Designing a nanobody against a ChrR-like cupin domain

The target is a ChrR-like cupin domain-containing protein from Piscirickettsiaceae, possibly one domain of it, with the sequence: MFVIKSEDNEYVESGIDGISQSSLWDNGTNGGTSLVRLKANAYFPSHSHPGWEQAYVLAGTINVGNVTLNKGDYLFAEPGDIHDARALEDTELLVFTEKGIELLENS

The starting binder is a nanobody (VHH): EVQLQASGGGLVQAGGSLRLSCAASRSNLKNSDNGWYRQAPGKQRELVASITPLNILIYPDSVKGRFAISRDNAENTVYLQMNSLKPEDTAVYYCNTDDRGRGDFWGQGTQVTVSS

A model of the two together, with the target as the first chain:
Amino acid sequence: MFVIKSEDNEYVESGIDGISQSSLWDNGTNGGTSLVRLKANAYFPSHSHPGWEQAYVLAGTINVGNVTLNKGDYLFAEPGDIHDARALEDTELLVFTEKGIELLENS
Amino acid sequence: EVQLQASGGGLVQAGGSLRLSCAASRSNLKNSDNGWYRQAPGKQRELVASITPLNILIYPDSVKGRFAISRDNAENTVYLQMNSLKPEDTAVYYCNTDDRGRGDFWGQGTQVTVSS
Repeated sequence: MFVIKSEDNEYVESGIDGISQSSLWDNGTNGGTSLVRLKANAYFPSHSHPGWEQAYVLAGTINVGNVTLNKGDYLFAEPGDIHDARALEDTELLVFTEKGIELLENS
Repeated sequence: EVQLQASGGGLVQAGGSLRLSCAASRSNLKNSDNGWYRQAPGKQRELVASITPLNILIYPDSVKGRFAISRDNAENTVYLQMNSLKPEDTAVYYCNTDDRGRGDFWGQGTQVTVSS
């Protein structure tokens, strides 16, 4: 058992404008658990999932593909799923990925 | 100062596999962008794979589905698994870390040669 107090979270830029993250746990296979912050209108480009992904909306509102998620909503993405995402307001997610994600768009 | 040690290159027949390793010292790879690049004679250095702190994996179309980048944060090491190798994959392969505020750091190259 280990604990990370919220005041100890370290947010780093993700490389995507308006999106930052704090790593909570690494699973040893390119995955783990992170807190993700998206500013309003931040766009996460289309990406695929080598493993599964779980996401829980802690605050805000986000479009994932064609689905709108609000605070308290849960997402499960299967291996092979492809989607993009756009925050409709300042949004915070708890995200767990099995094997990271693979970006499909190059800017 | 950050130091990167790349290894694992060699000679392999077409269709074969190789695994490259890049061990880092004096840097925490999980908080940086990490990548593999290659340069063939007479060509510009090109990205082959990268991984960000959010575990975002990026591949050009030329290697997608054949190459896989991974990061072992406990060993502070980045790997490149290269499968279904082709003669056009022949190049010197370099690992890189982009540590914000400290700049880009490059490992020594490791030669990969794919024979038909």

The site combines target strand residues, including Gln21, Asp26 and Ile101 to Leu103, with loop residues such as Val12, Ser14 and Asn30. The binder's CDR2 loop pairs its backbone with target Ile101 and Leu103, while its framework hydrogen-bonds to target Asn30 and Asp26. Residues are numbered sequentially along each chain, without an antibody numbering scheme. All structures and binding outcomes here are computed predictions, and none comes from an assay.

Each candidate is built on the best design so far and compared with it. We begin by changing binder tyrosine 59 to arginine, in CDR2, where the tyrosine rests against target Glu102. Predicted affinity falls, and the complex cannot be modelled reliably. Arginine could in principle form a salt bridge with glutamate, but the result suggests that the ring's flat surface matters more. Tyrosine stays.

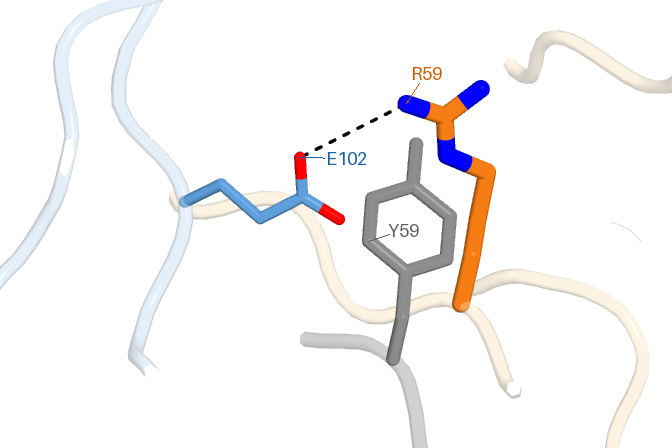
Tyrosine 59 to arginine beside target Glu102, with the old side chain in gray, the new one in orange and target residues in blue. Here and below, any dashes link polar atoms that lie close in one sampled model; the text counts only contacts that most of the models share.

Next comes binder leucine 57 to serine, also in CDR2. The leucine's backbone hydrogen-bonds to target Ile101 and Leu103, and it lies against Ile101 and Glu102. Predicted affinity is about the same. Serine keeps the backbone pairing and adds a hydrogen bond to the backbone of Ile101, which may offset the lost nonpolar contact. Leucine is retained.

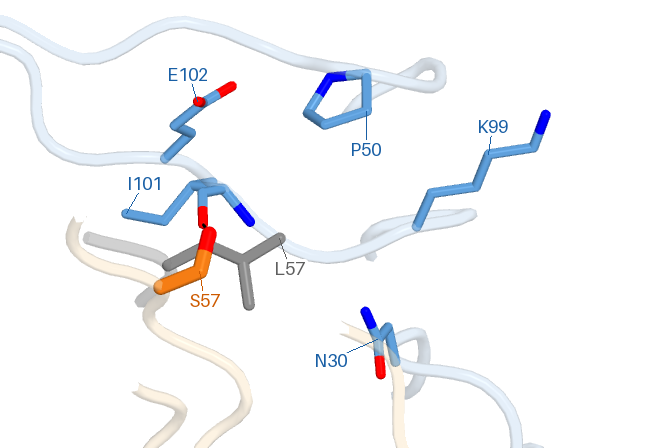
Leucine 57 to serine, with target Asn30, Ile101 and Glu102.

One candidate combines lysine 30 to glycine in CDR1 with leucine 54 to asparagine and tyrosine 59 to tryptophan in CDR2. These binder residues respectively graze target Asp26, cover Ser14 and Gln21, and meet Glu102. Predicted affinity falls sharply, leaving no dependable model. Three contacts are altered at once, so no single substitution can be blamed, and none is kept.

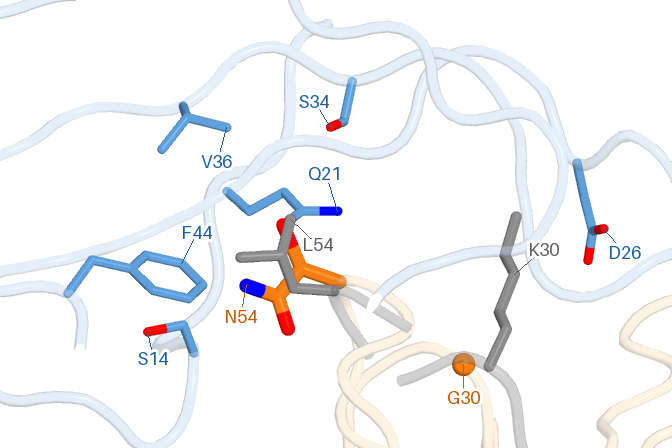
Leucine 54 to asparagine and lysine 30 to glycine, with target Ser14, Gln21 and Asp26.

Changing binder tyrosine 59 to lysine again replaces the ring that meets target Glu102. The result is a fall in predicted affinity, with the binder's placement uncertain. As with arginine, a flexible positive side chain seems a poor replacement for the ring, which stays.

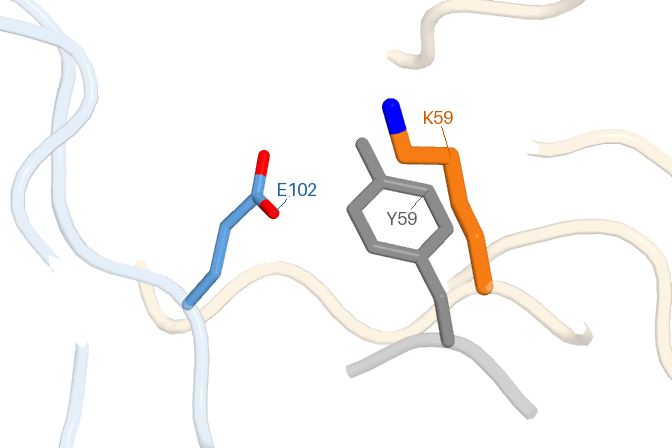
Tyrosine 59 to lysine beside target Glu102.

Now consider binder leucine 57 to valine, where the leucine contacts target Ile101 and Glu102. Predicted affinity falls, and no trustworthy arrangement emerges. Valine is shorter and cannot offer serine's hydrogen bond, so it may lose contact without compensation. It is set aside.

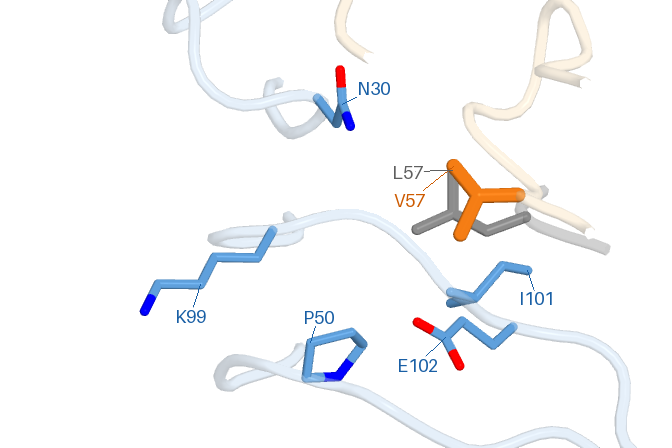
Leucine 57 to valine, with target Lys99, Ile101 and Glu102.

Binder leucine 57 to phenylalanine puts a ring in the same place, beside target Ile101 and Glu102. Here predicted affinity falls, and the modelled complex is unreliable. A rigid ring may be hard to fit so near the paired backbones, and leucine remains.

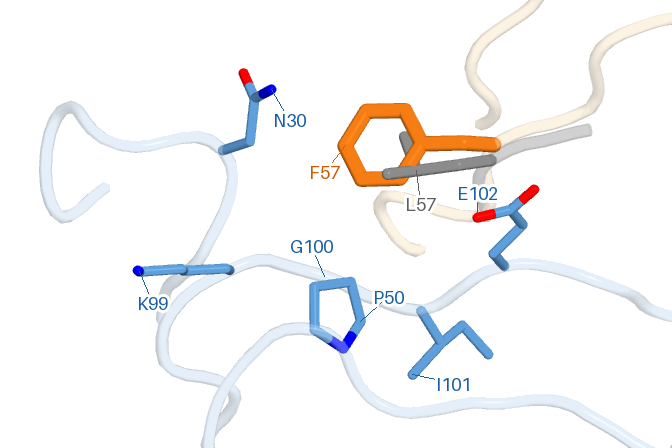
Leucine 57 to phenylalanine, with target Gly100, Ile101 and Glu102.

With binder leucine 57 to methionine, an unbranched side chain replaces the one against target Ile101 and Glu102. Predicted affinity rises. Methionine preserves the backbone pairing and settles against target Gly100 and Ile101. Its flexibility probably lets it reach the surface left open by glycine, which has no side chain. This becomes the best design so far.

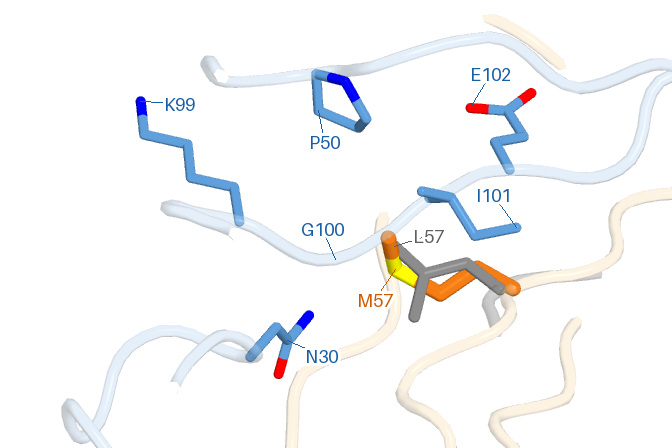
Leucine 57 to methionine, with target Gly100, Ile101 and Glu102.

Binder tyrosine 59 to alanine trims the side chain on target Glu102 to a methyl group. Predicted affinity falls. Alanine only brushes the glutamate, supporting the inference that the ring supplies useful contact surface. Tyrosine is kept.

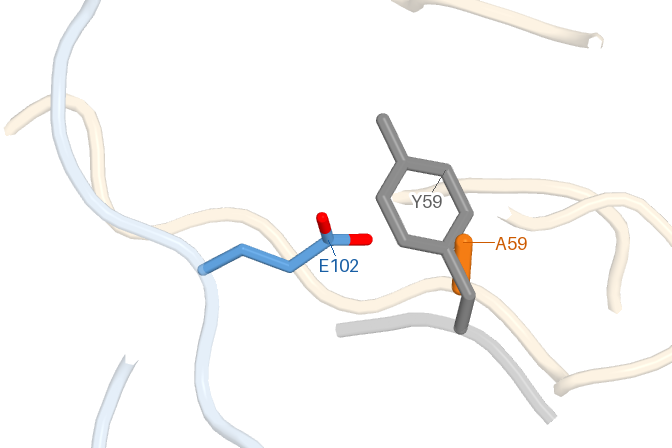
Tyrosine 59 to alanine beside target Glu102.

In the best design so far, binder Leu54 leans on target Gln21. Changing leucine 54 to isoleucine leaves predicted affinity essentially unchanged. Isoleucine touches both Ser14 and Gln21, but the two isomers probably bury similar amounts of surface. The substitution is not adopted.

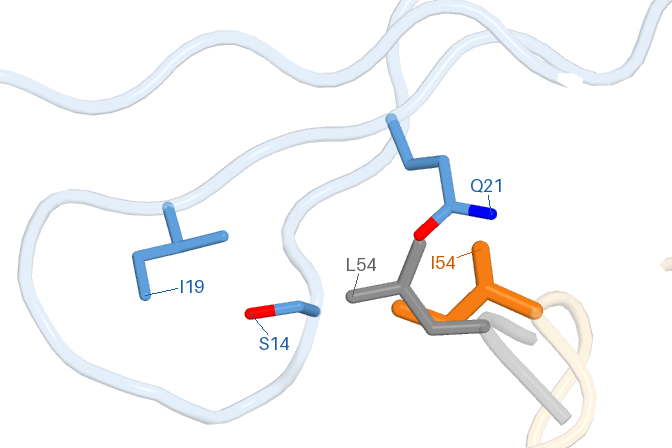
Leucine 54 to isoleucine, with target Ser14, Ile19 and Gln21.

In CDR1, binder asparagine 31 to leucine alters a residue with no lasting target contact. Predicted affinity holds steady. Leucine makes no lasting contact either, so its nonpolar surface apparently finds no partner, and asparagine stays.

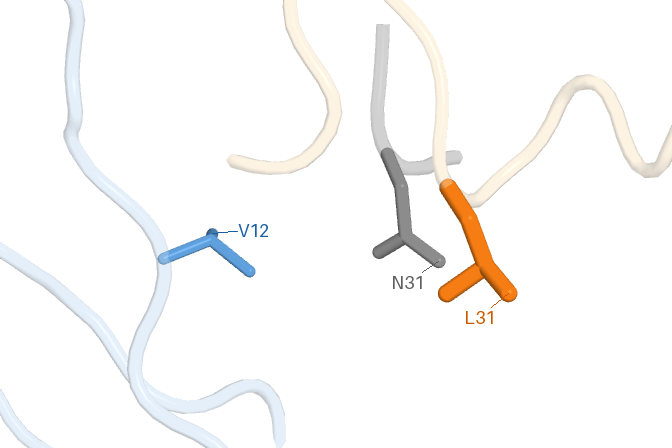
Asparagine 31 to leucine, with target Val12.

Another candidate makes three CDR2 substitutions: proline 53 to arginine, asparagine 55 to phenylalanine and isoleucine 58 to proline. Binder Pro53 has no stable contact, Asn55 hydrogen-bonds to the backbones of target Asn30 and Ile101, and Ile58 rests on target Leu103. The fall in predicted affinity is large, and the binder cannot be placed with confidence. Phenylalanine lacks asparagine's hydrogen-bonding amide, and proline can distort a strand, but these possible causes cannot be separated. All three are discarded.

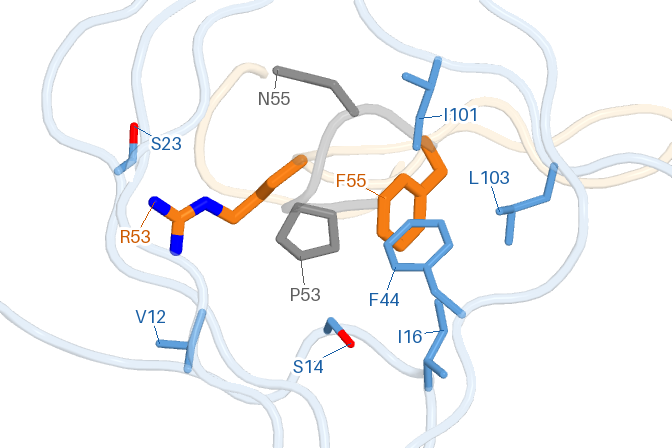
Asparagine 55 to phenylalanine and proline 53 to arginine, with target Val12, Phe44, Ile101 and Leu103.

Binder leucine 54 to phenylalanine enlarges the side chain that leans on target Gln21. For this candidate, predicted affinity rises. The ring spans target Val12, Ser14 and Gln21, and likely covers this patch more fully than leucine or isoleucine can. Phe54 joins Met57 in the best design so far.

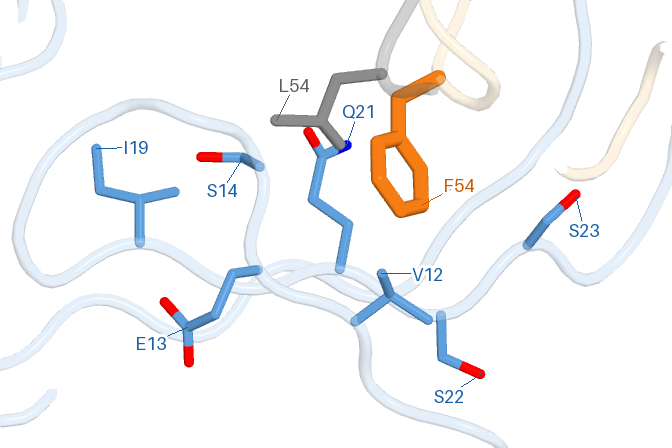
Leucine 54 to phenylalanine, with target Val12, Ser14 and Gln21.

We now combine methionine 57 to isoleucine with two CDR3 substitutions, aspartate 99 to asparagine and arginine 100 to lysine. Binder Met57 lies on target Gly100, binder Asp99 has no persistent contact, and binder Arg100 grazes target Val12. Predicted affinity falls. Ile57 keeps the backbone pairing but touches target Glu102 instead of Gly100, the new asparagine stays out of contact, and the lysine skims target Gly15. Either shifted contact could contribute, and the set is dropped.

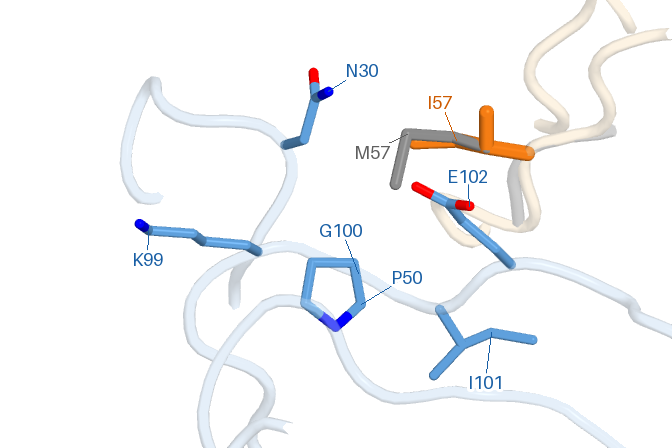
Methionine 57 to isoleucine, with target Gly100, Ile101 and Glu102.

Binder isoleucine 58 to phenylalanine changes a side chain resting on target Leu103. There is no clear change in predicted affinity. The ring meets target Glu105 instead, apparently trading one contact for another, and isoleucine is retained.

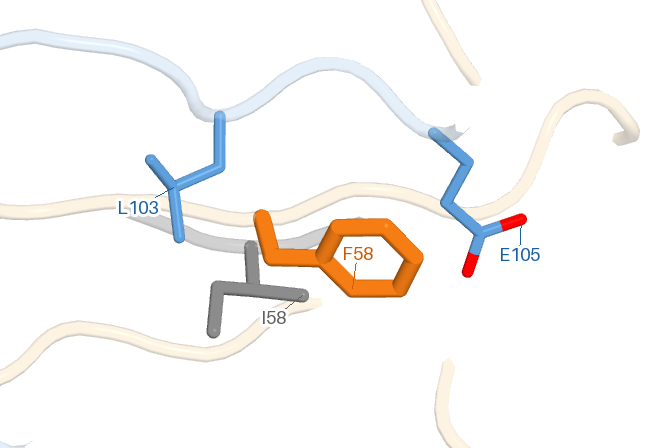
Isoleucine 58 to phenylalanine, with target Leu103 and Glu105.

Binder asparagine 28 to proline affects a CDR1 residue that does not engage the target. Predicted affinity stays level. Proline also makes no steady contact, and any stiffening of the loop brings no evident benefit. It is not carried forward.

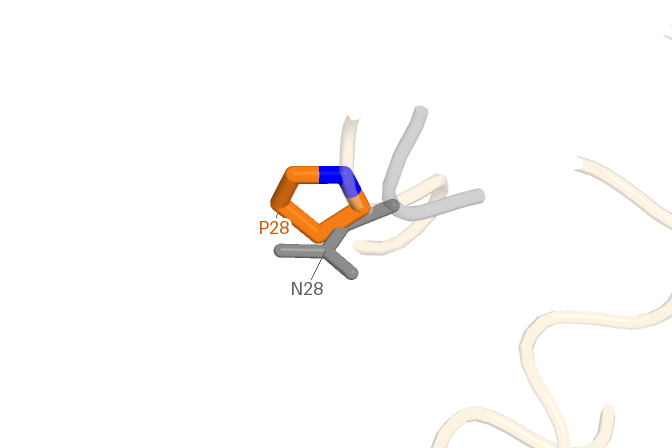
Asparagine 28 to proline, with no target residue near enough to draw.

In CDR3, binder arginine 102 to aspartate reverses a charge that has no steady partner on the target. Predicted affinity is much as before. The aspartate also stays clear of the target, which probably explains the indifference. Arginine remains for this comparison.

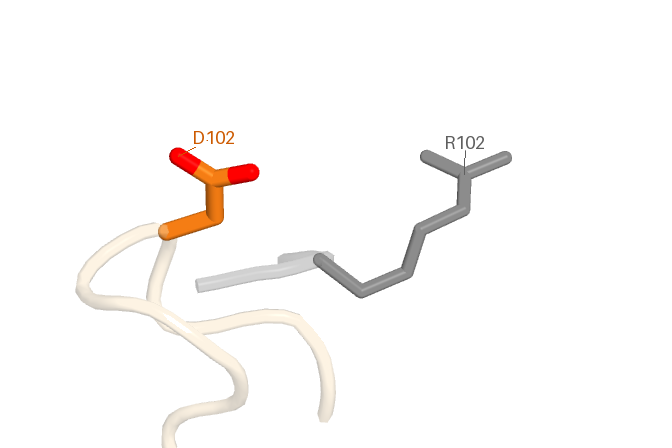
Arginine 102 to aspartate, with the old binder laid onto the new pose and no target residue near enough to draw.

Binder methionine 57 to tyrosine replaces the flexible side chain on target Gly100 with a ring. Predicted affinity falls steeply, and no reliable complex is obtained. Together with phenylalanine, this suggests that aromatic rings fit poorly here. Methionine stays.

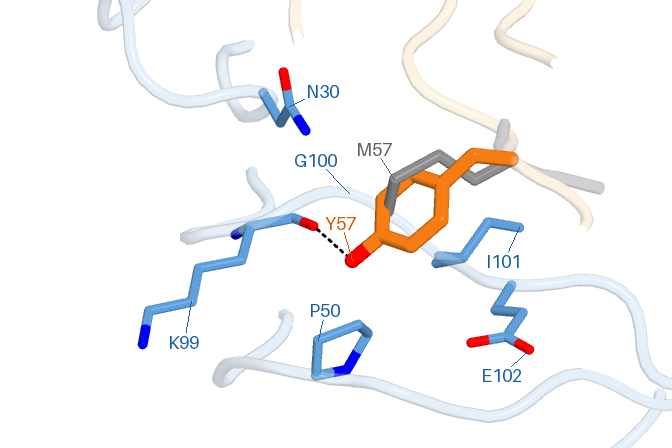
Methionine 57 to tyrosine, with target Lys99, Gly100 and Ile101.

Binder methionine 57 to aspartate brings a negative charge to that same contact with target Gly100. A large fall in predicted affinity follows, again without a dependable model. Since neutral serine is tolerated, charge is a plausible cause: a carboxylate is costly to bury, and target Glu102 is nearby. Methionine is kept.

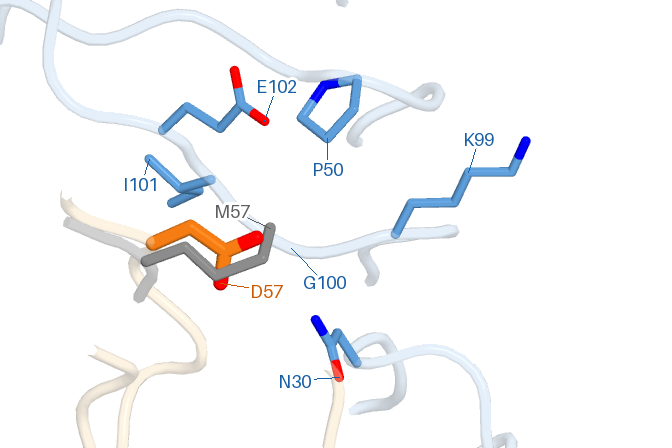
Methionine 57 to aspartate, with target Lys99, Gly100 and Glu102.

A further candidate combines proline 53 to glutamine, methionine 57 to isoleucine and arginine 102 to aspartate. Of these binder residues, only Met57 has steady contacts, lying on target Gly100 and pairing with Ile101 and Leu103. Predicted affinity rises, and all three are carried forward. Gln53 brushes target Val12, Ile57 keeps the backbone pairing, and Asp102 remains out of contact. Elsewhere, binder Lys30 gains a salt bridge with target Asp26, and binder Asn73 gains contact and a backbone hydrogen bond with target Gly28. Removing the proline may let the binder settle differently, but no substitution can take the credit: Gln53 is never tested alone, Asp102 alone is neutral, and Ile57 also appears in a combination that fares worse.

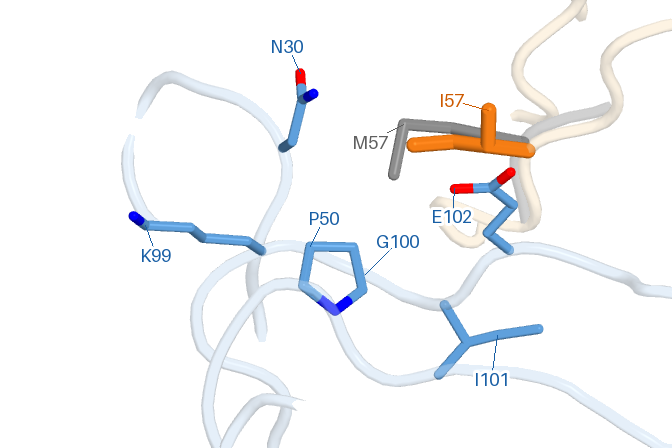
Methionine 57 to isoleucine, with target Gly100, Ile101 and Glu102.

That candidate is the best design overall, differing from the start by Gln53, Phe54, Ile57 and Asp102. Its predicted affinity is far higher than the starting binder's, although its interface is modelled with only moderate confidence. Its sequence is: EVQLQASGGGLVQAGGSLRLSCAASRSNLKNSDNGWYRQAPGKQRELVASITQFNIIIYPDSVKGRFAISRDNAENTVYLQMNSLKPEDTAVYYCNTDDRGDGDFWGQGTQVTVSS

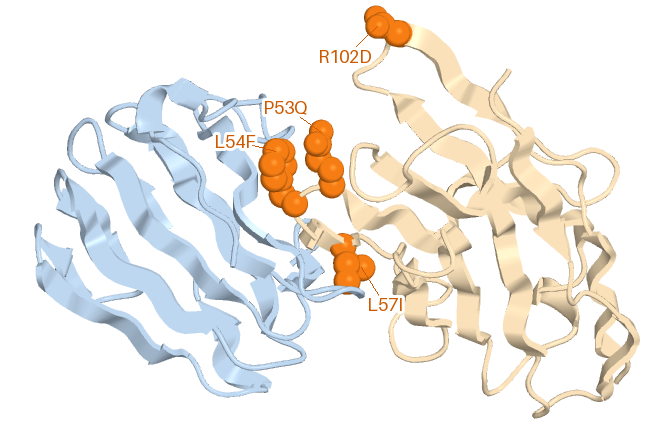
The whole final complex, with the target in pale blue, the binder in pale orange and side chains that differ from the start as orange spheres.

For this target, the predictions favor an interface built on CDR2, with the backbones of binder residues 55 and 57 paired to target Ile101 and Leu103. Around that pairing, binder Asn55 hydrogen-bonds to the backbones of target Asn30 and Gly31, Ile51 rests on Asn30, and Ile56 and Ile58 give nonpolar cover to Leu103. Binder Ile69, Arg71, Asn73 and Lys30 hold the target stretch from Asp26 to Asn30. Most of these residues are not varied individually, so their importance is inferred from their contacts.

The clearest side-chain preferences are phenylalanine at binder position 54, across target Val12, Ser14 and Gln21, and tyrosine at 59, against target Glu102. Position 57 favors an uncharged, nonaromatic residue: methionine is the best single substitution, leucine and serine are tolerated, and isoleucine serves in the final combination. The predictions argue against valine, aspartate, phenylalanine or tyrosine at 57, and against alanine, lysine or arginine at 59, however inviting the neighboring glutamate looks. Single substitutions at binder positions 28, 31 and 102, which make no steady target contact, offer little predicted gain.